# Reading a nanobody interface, swap by swap

The starting design is a nanobody modelled against an acyl carrier protein from Streptomyces.

Target sequence: MPGPRPRTAAGGRHLPRLRPGTPARLAGPPHTPGSAVDWIVGFIAELLDVSPEQIDPATELGLLGVDSATTLVICAKARDELGVPLRPKEVFDHFTADALAGHLAARLRAGV

Starting nanobody: QVQLVESGGGLVQAGGSLRLSCAASGRTWSIVAVGWFRQAPGKEREIVGAIDFIVEGTYYADSVRGRVTISRDYAQNTVYLQMNSLKPEDTAVYYCAASTRYRPERMGLPEGYDYWGQGTQVTVSS

The predicted pose of the binder on its target:
Amino acid sequence: MPGPRPRTAAGGRHLPRLRPGTPARLAGPPHTPGSAVDWIVGFIAELLDVSPEQIDPATELGLLGVDSATTLVICAKARDELGVPLRPKEVFDHFTADALAGHLAARLRAGV
Amino acid sequence: QVQLVESGGGLVQAGGSLRLSCAASGRTWSIVAVGWFRQAPGKEREIVGAIDFIVEGTYYADSVRGRVTISRDYAQNTVYLQMNSLKPEDTAVYYCAASTRYRPERMGLPEGYDYWGQGTQVTVSS
Repeated sequence: MPGPRPRTAAGGRHLPRLRPGTPARLAGPPHTPGSAVDWIVGFIAELLDVSPEQIDPATELGLLGVDSATTLVICAKARDELGVPLRPKEVFDHFTADALAGHLAARLRAGV
Repeated sequence: QVQLVESGGGLVQAGGSLRLSCAASGRTWSIVAVGWFRQAPGKEREIVGAIDFIVEGTYYADSVRGRVTISRDYAQNTVYLQMNSLKPEDTAVYYCAASTRYRPERMGLPEGYDYWGQGTQVTVSS
């Protein structure tokens, strides 16, 4: 009956409670989550020293210059910045910016 | 590096509405989350709500739930905070903040954010 209440415990910091909102419907392009796509495109653009506007998210990453070495860099970045322990096979199985972004978002929703 | 600029603050009567904007520039593609915070005089900075860019979810503090909405304009690199049914206790400086590292357990904490705007004043009068 009585709720769990912090009692005599000397305090660590309490995290603020955040509650999910109802997602607003957005009129967006018909591709995978836009910010995950932007992340992949932006990173690849920096890696290739080109503008992100020059990268079509539907183009196979191999045609953009992503090879085995570049794939390892992508995996390291995903681990370091997104916390996703991405393996090279997962990059090759999702070998466009659109597909990889969708895969990364799915991994993060599942809790990696 | 990322720069953030808030706008849309001002004076509004109780019961009114305001929309705050957070315009991002620089390496905006690296942003994984944006949080809205506020700080009233003599109080600690507190979370209002956040948007997770990667899994596309919005989250709100209990104190404002049902009265605020966070939305985004992808083309303009802008995040909005729509505030309705404003009360005098909503008076504060409002800040947007961005993270470039995905740490959802810290989304409600100022320490979870790497970049901050200058703040915009919202004053709600009786």

Numbering is sequential along each chain, not antibody-style. All structures and binding outcomes here are computed, with nothing measured at the bench.

In the nanobody's first binding loop, CDR1, Trp29 rests on target Trp39, Gly42, Phe43 and Glu46, while Arg27 forms a salt bridge with that glutamate. CDR2 covers target Ser35, Ala36 and Leu108, and CDR3 reaches Glu81 and Leu82. Both loops and the framework also meet the target's proline-rich N-terminal stretch.

Each mutant is compared with the parent sequence, the best design up to that point.

## Valine 32 to serine, glutamate 105 to isoleucine, glycine 108 to proline

Do these swaps strengthen binding?

Result: No, predicted binding weakens sharply.

Val32 in CDR1 grazes target Trp39 and Leu82, which the smaller, polar serine no longer reaches. Binder Trp29 also loses Trp39. In CDR3, Pro108 settles against target Pro16 and Leu18, and Ile105 only brushes Arg7. Lost nonpolar contact may outweigh these additions.

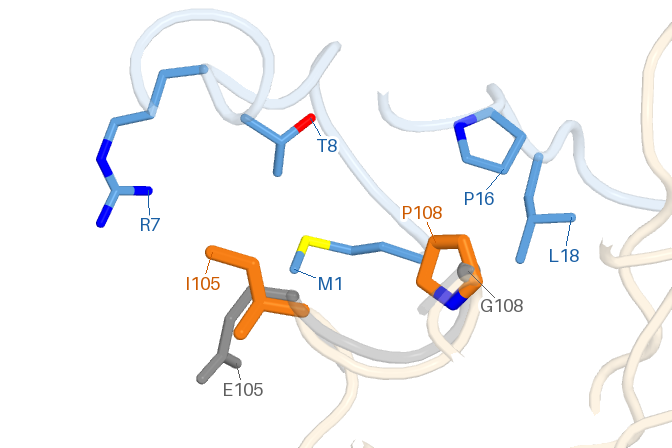
Glycine 108 to proline and glutamate 105 to isoleucine near target Arg7, Pro16 and Leu18, with old side chains gray, new ones orange and target residues blue. The close-ups each come from a single predicted structure, whose polar contacts are dashed; the description keeps to bonds found in a majority of the models.

## Tryptophan 29 to asparagine, isoleucine 54 to lysine

Is this mutant a gain, a loss or neutral?

Result: A large predicted loss.

No reliable bound arrangement emerges. Asparagine lacks the broad ring that covers target Trp39 and Phe43, and lysine brings charge to where CDR2 meets target Ala36, Ala105 and Leu108. Either could be responsible.

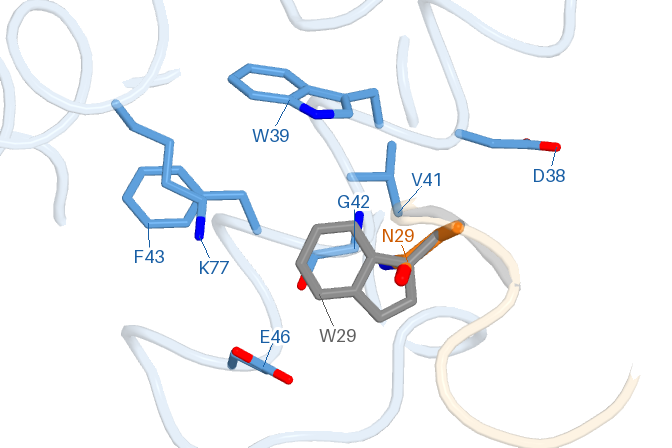
Tryptophan 29 to asparagine, overlaid on the parent's pose, near target Trp39, Phe43 and Glu46.

## Phenylalanine 53 to leucine, isoleucine 54 to valine, glutamate 105 to isoleucine

Does the nanobody hold on any differently?

Result: Yes, its modelled hold is far weaker.

The mutant cannot be placed with confidence. Both CDR2 swaps stay hydrophobic but shrink, perhaps underfilling the surface around target Ser35 and Ala36. The CDR3 swap could also contribute.

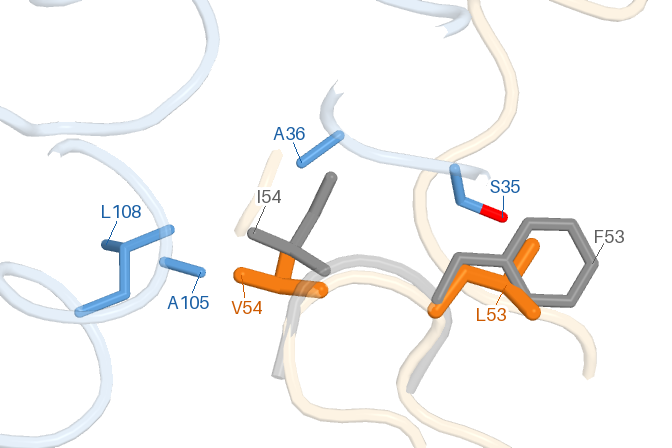
Isoleucine 54 to valine and phenylalanine 53 to leucine, overlaid on the parent's pose, near target Ser35, Ala36 and Leu108.

## Arginine 101 to lysine, tyrosine 102 to arginine

Is it true that these CDR3 swaps make a weaker binder?

Result: False, predicted binding strengthens, and this becomes the parent sequence.

Lys101 lies against target Glu81, which Arg101 only skims. Arg102 preserves the tyrosine's backbone hydrogen bond to Glu81 and its packing on target Leu82 and Leu108. Arginine's long stem can cover leucines, and its charge may suit the nearby acids, though neither swap is tested alone.

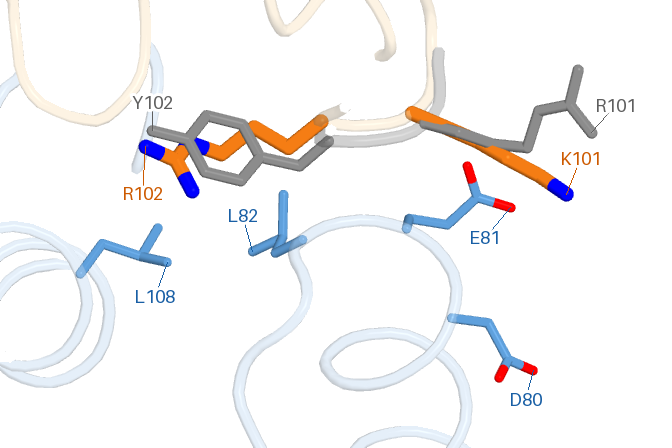
Tyrosine 102 to arginine and arginine 101 to lysine beside target Asp80, Glu81, Leu82 and Leu108.

## Glutamate 56 to tryptophan, threonine 58 to asparagine, tyrosine 59 to glutamate

Do these CDR2 swaps favour or disfavour the complex?

Result: They strongly disfavour it in the prediction.

In the parent, Glu56 touches target Pro33 and pairs with Arg109, while Thr58 and Tyr59 lie along target residues 18 to 21. Tryptophan cannot form that salt bridge, but without a trustworthy pose the cause stays open.

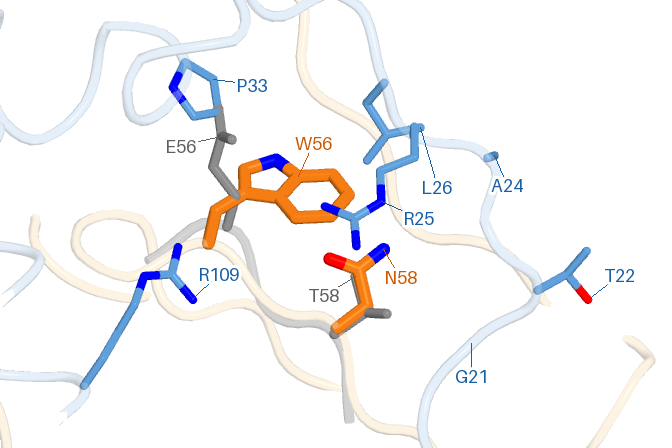
Glutamate 56 to tryptophan and threonine 58 to asparagine near target Gly21, Pro33 and Arg109.

## Valine 34 to methionine

Does binding go up, go down or stay flat?

Result: Predicted binding is about flat, so the parent stays.

Neither side chain at this CDR1 position steadily touches the target, which probably explains the indifference.

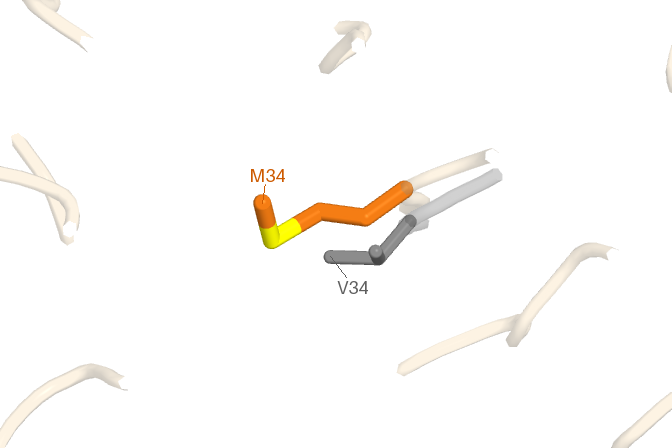
Valine 34 to methionine, with no target residue close enough to draw.

## Valine 55 to alanine, lysine 101 to histidine, glutamate 105 to tryptophan

Does this mutant bind more strongly than its parent?

Result: No, computed binding falls steeply.

No dependable pose is found. Alanine offers less surface than valine to target Leu108 and Arg109, histidine is shorter and less charged than the lysine beside target Glu81, and tryptophan adds bulk where there was no steady contact. Their effects cannot be separated.

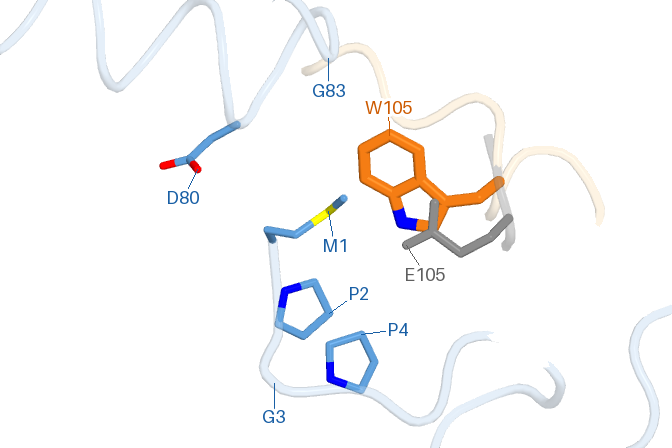
Glutamate 105 to tryptophan near target Met1, Pro2, Pro4 and Asp80.

## Glutamate 56 to tryptophan, threonine 58 to valine, arginine 102 to methionine

Would you call this a gain, a loss or neutral?

Result: A heavy loss in predicted binding.

Trp56 touches target Leu26, giving up Pro33 and the Arg109 salt bridge. Met102 keeps target Glu81 and Leu82 but loses Leu108. Val58 retains the backbone bond to target Gly21, making the other two likelier causes.

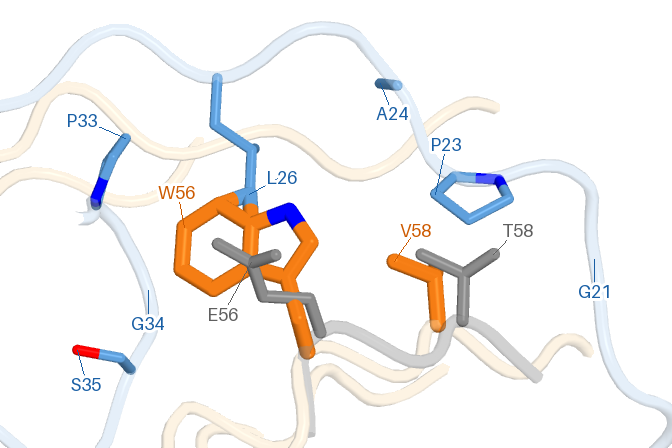
Glutamate 56 to tryptophan and threonine 58 to valine near target Gly21, Leu26 and Pro33.

## Threonine 100 to asparagine, glutamate 105 to methionine, glutamate 111 to lysine

Do these CDR3 swaps change the nanobody's grip?

Result: Yes, the expected grip is much looser.

Position 100 still only grazes target Glu81, and 105 still has no steady partner. Reversing the charge at 111 removes a salt bridge to target Arg13, a plausible cause, although losing Glu105 might also matter.

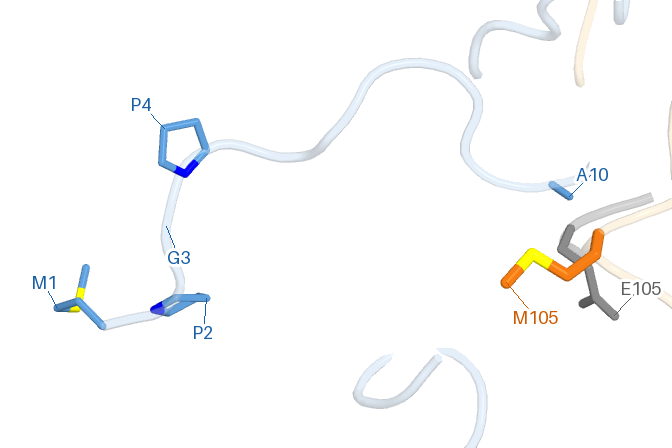
Glutamate 105 to methionine near target Met1, Pro2 and Pro4.

## Valine 32 to leucine

Is the nanobody a weaker binder with this CDR1 swap?

Result: No, it is predicted to be stronger and becomes the parent sequence.

Leucine packs against target Trp39 and Leu82, which valine barely reaches. Binder Glu56 also gains a hydrogen bond to target His31. This lone swap suggests that nonpolar reach matters here, consistent with the serine mutant's decline.

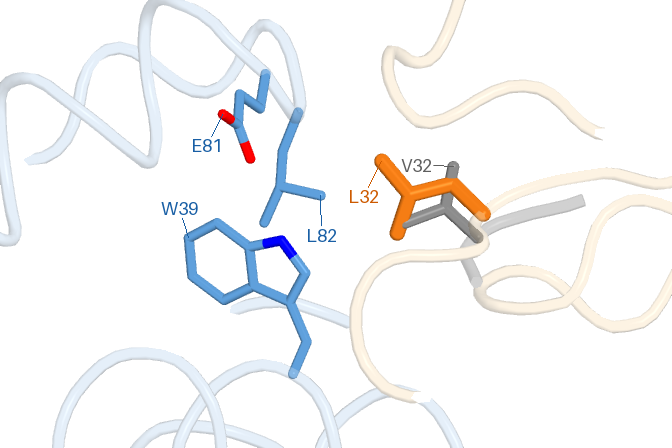
Valine 32 to leucine beside target Trp39, Glu81 and Leu82.

## Glutamate 56 to proline, arginine 102 to serine, leucine 109 to asparagine

Is complex formation favoured or disfavoured?

Result: Strongly disfavoured, by computation.

Pro56 abandons target His31, Pro33 and Arg109. Ser102 keeps the backbone bond to target Glu81 but loses both leucines, and Asn109 gives up packing on target Leu15 and Pro16. The nanobody shifts, apparently short of side-chain support in several places.

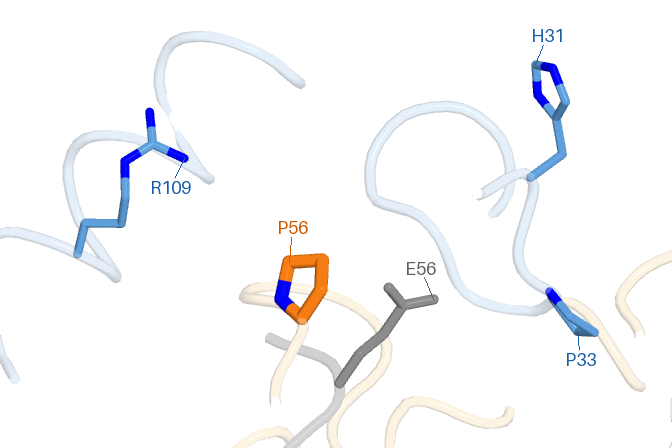
Glutamate 56 to proline near target His31, Pro33 and Arg109.

## Isoleucine 54 to leucine, glycine 57 to threonine, tyrosine 59 to glutamate

Up, down or flat for these CDR2 swaps?

Result: Predicted binding goes up, making this the parent sequence.

Leu54 keeps target Ser35, Ala36 and Leu108 but drops Ala105. Thr57 has no steady partner, and Glu59 releases target Leu18, Arg19 and Pro20 as the pose shifts. These contacts do not explain the gain, but they suggest that this N-terminal grip is dispensable.

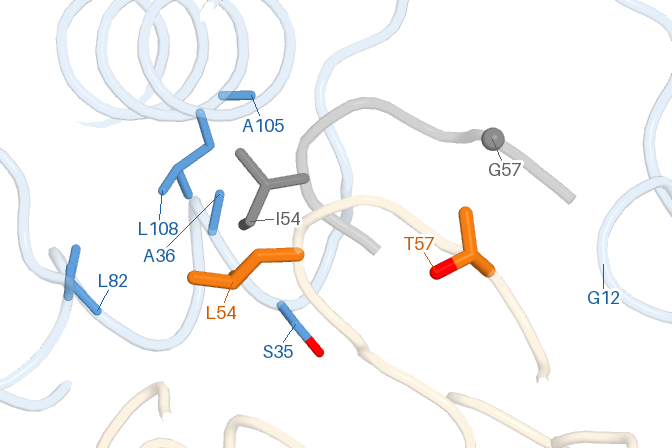
Isoleucine 54 to leucine and glycine 57 to threonine, with target Ser35, Ala36, Ala105 and Leu108.

## Threonine 58 to valine, threonine 100 to asparagine

Does this pair tighten binding?

Result: No, modelled binding roughly matches the parent, which stays.

The pose shifts and Val58 makes a backbone bond to target Gly21, while Asn100 just brushes target Glu81, as threonine does. Both swaps seem tolerated, pointing to their companions in the earlier losses.

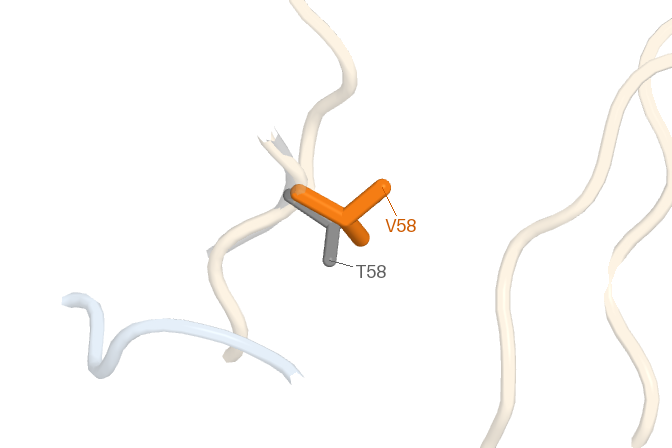
Threonine 58 to valine, with the parent overlaid on the new pose and no target residue close enough to draw.

## Valine 55 to tryptophan, lysine 101 to phenylalanine

Gain, loss or neutral with these aromatic side chains?

Result: A predicted loss.

Despite its size, Trp55 makes less contact with target Leu108 than valine does. Phe101 lies against target Asp80 and Glu81 with no charge to complement them. Binder Leu32 also loses target Trp39. Poorer fit, lost charge or both could be responsible.

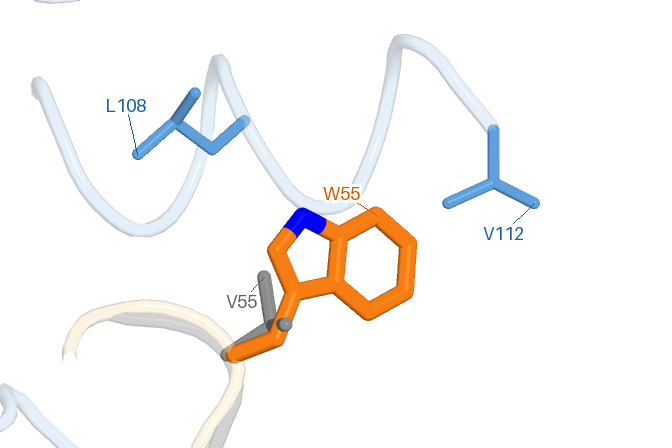
Valine 55 to tryptophan near target Leu108 and Val112, with the parent overlaid on the new pose.

## Leucine 54 to aspartate, arginine 102 to leucine, glycine 108 to alanine

Does this mutant hold the target any differently?

Result: Yes, it is predicted to hold far less well.

No convincing pose forms. Aspartate would put charge against target Ala36 and Leu108, echoing the lysine mutant. Leu102 also sacrifices arginine's reach and charge, so blame cannot be assigned to one swap.

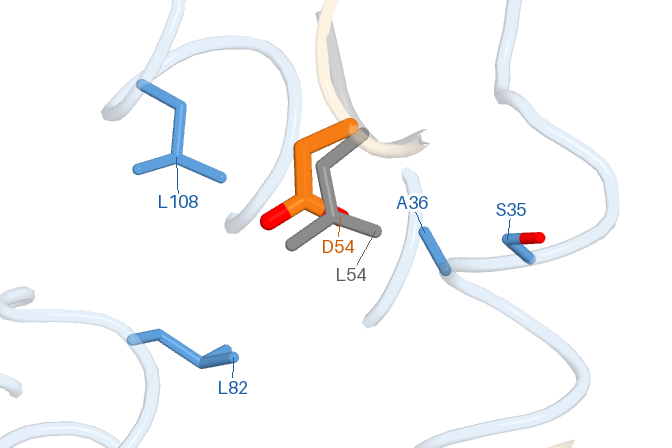
Leucine 54 to aspartate, overlaid on the parent's pose, near target Ser35, Ala36, Leu82 and Leu108.

## Glycine 108 to asparagine

Is it true that this CDR3 swap weakens binding?

Result: False, predicted binding barely changes, and the parent stays.

Glycine has no steady contact. In a shifted pose, asparagine hydrogen-bonds to the backbone of target Pro16 and touches Leu18. Again, extra N-terminal contact seems to buy little.

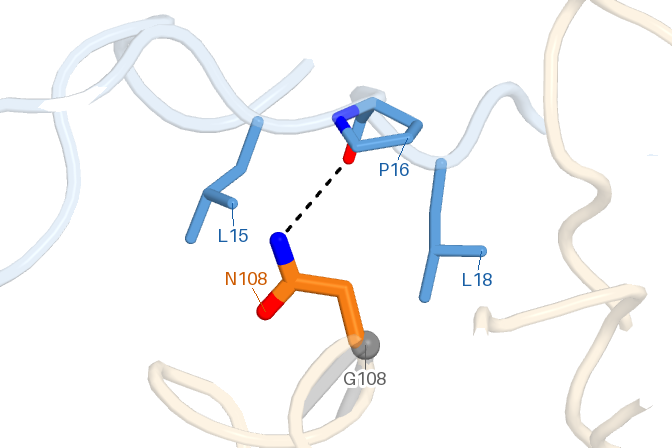
Glycine 108 to asparagine near target Leu15, Pro16 and Leu18, with the parent overlaid on the new pose.

## What this target wants

The best design carries Leu32, Leu54, Thr57, Glu59, Lys101 and Arg102. It has a confidently modelled interface and far better predicted binding than the start.

Final nanobody: QVQLVESGGGLVQAGGSLRLSCAASGRTWSILAVGWFRQAPGKEREIVGAIDFLVETTEYADSVRGRVTISRDYAQNTVYLQMNSLKPEDTAVYYCAASTKRRPERMGLPEGYDYWGQGTQVTVSS

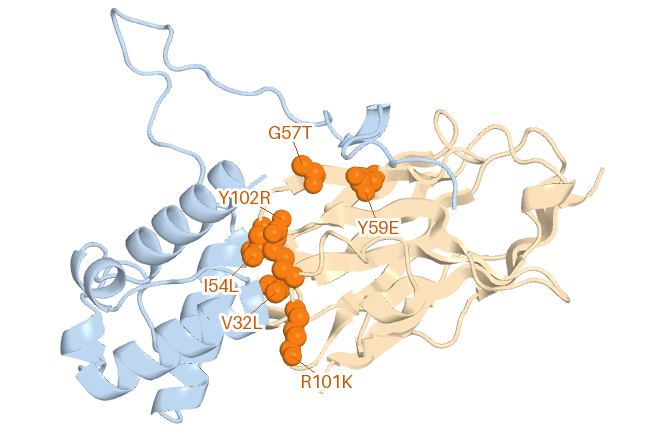
The final complex, with the target pale blue, the nanobody pale orange and side chains that differ from the start as orange spheres.

The predictions favor nonpolar cover on the target's helices: binder Trp29 on Trp39 and Phe43, Leu32 on Trp39 and Leu82, and Leu54 and Val55 on Leu108, with Phe53 against Ser35. They also favor long, positive side chains at binder positions 101 and 102, beside target Glu81.

Polar contacts complete the modelled interface. Binder Glu56 bonds to target His31, Arg27 to Glu46, and framework Arg72 and Tyr74 to Ser35 and Asp38 respectively, though only Glu56 among these is ever varied.

The predictions discourage charge or reduced size at binder position 54, shrinking 29 or 32, and replacing Glu56 or Glu105, although these warnings all come from combined swaps. Added contacts with target residues 15 to 21 bring no predicted gain.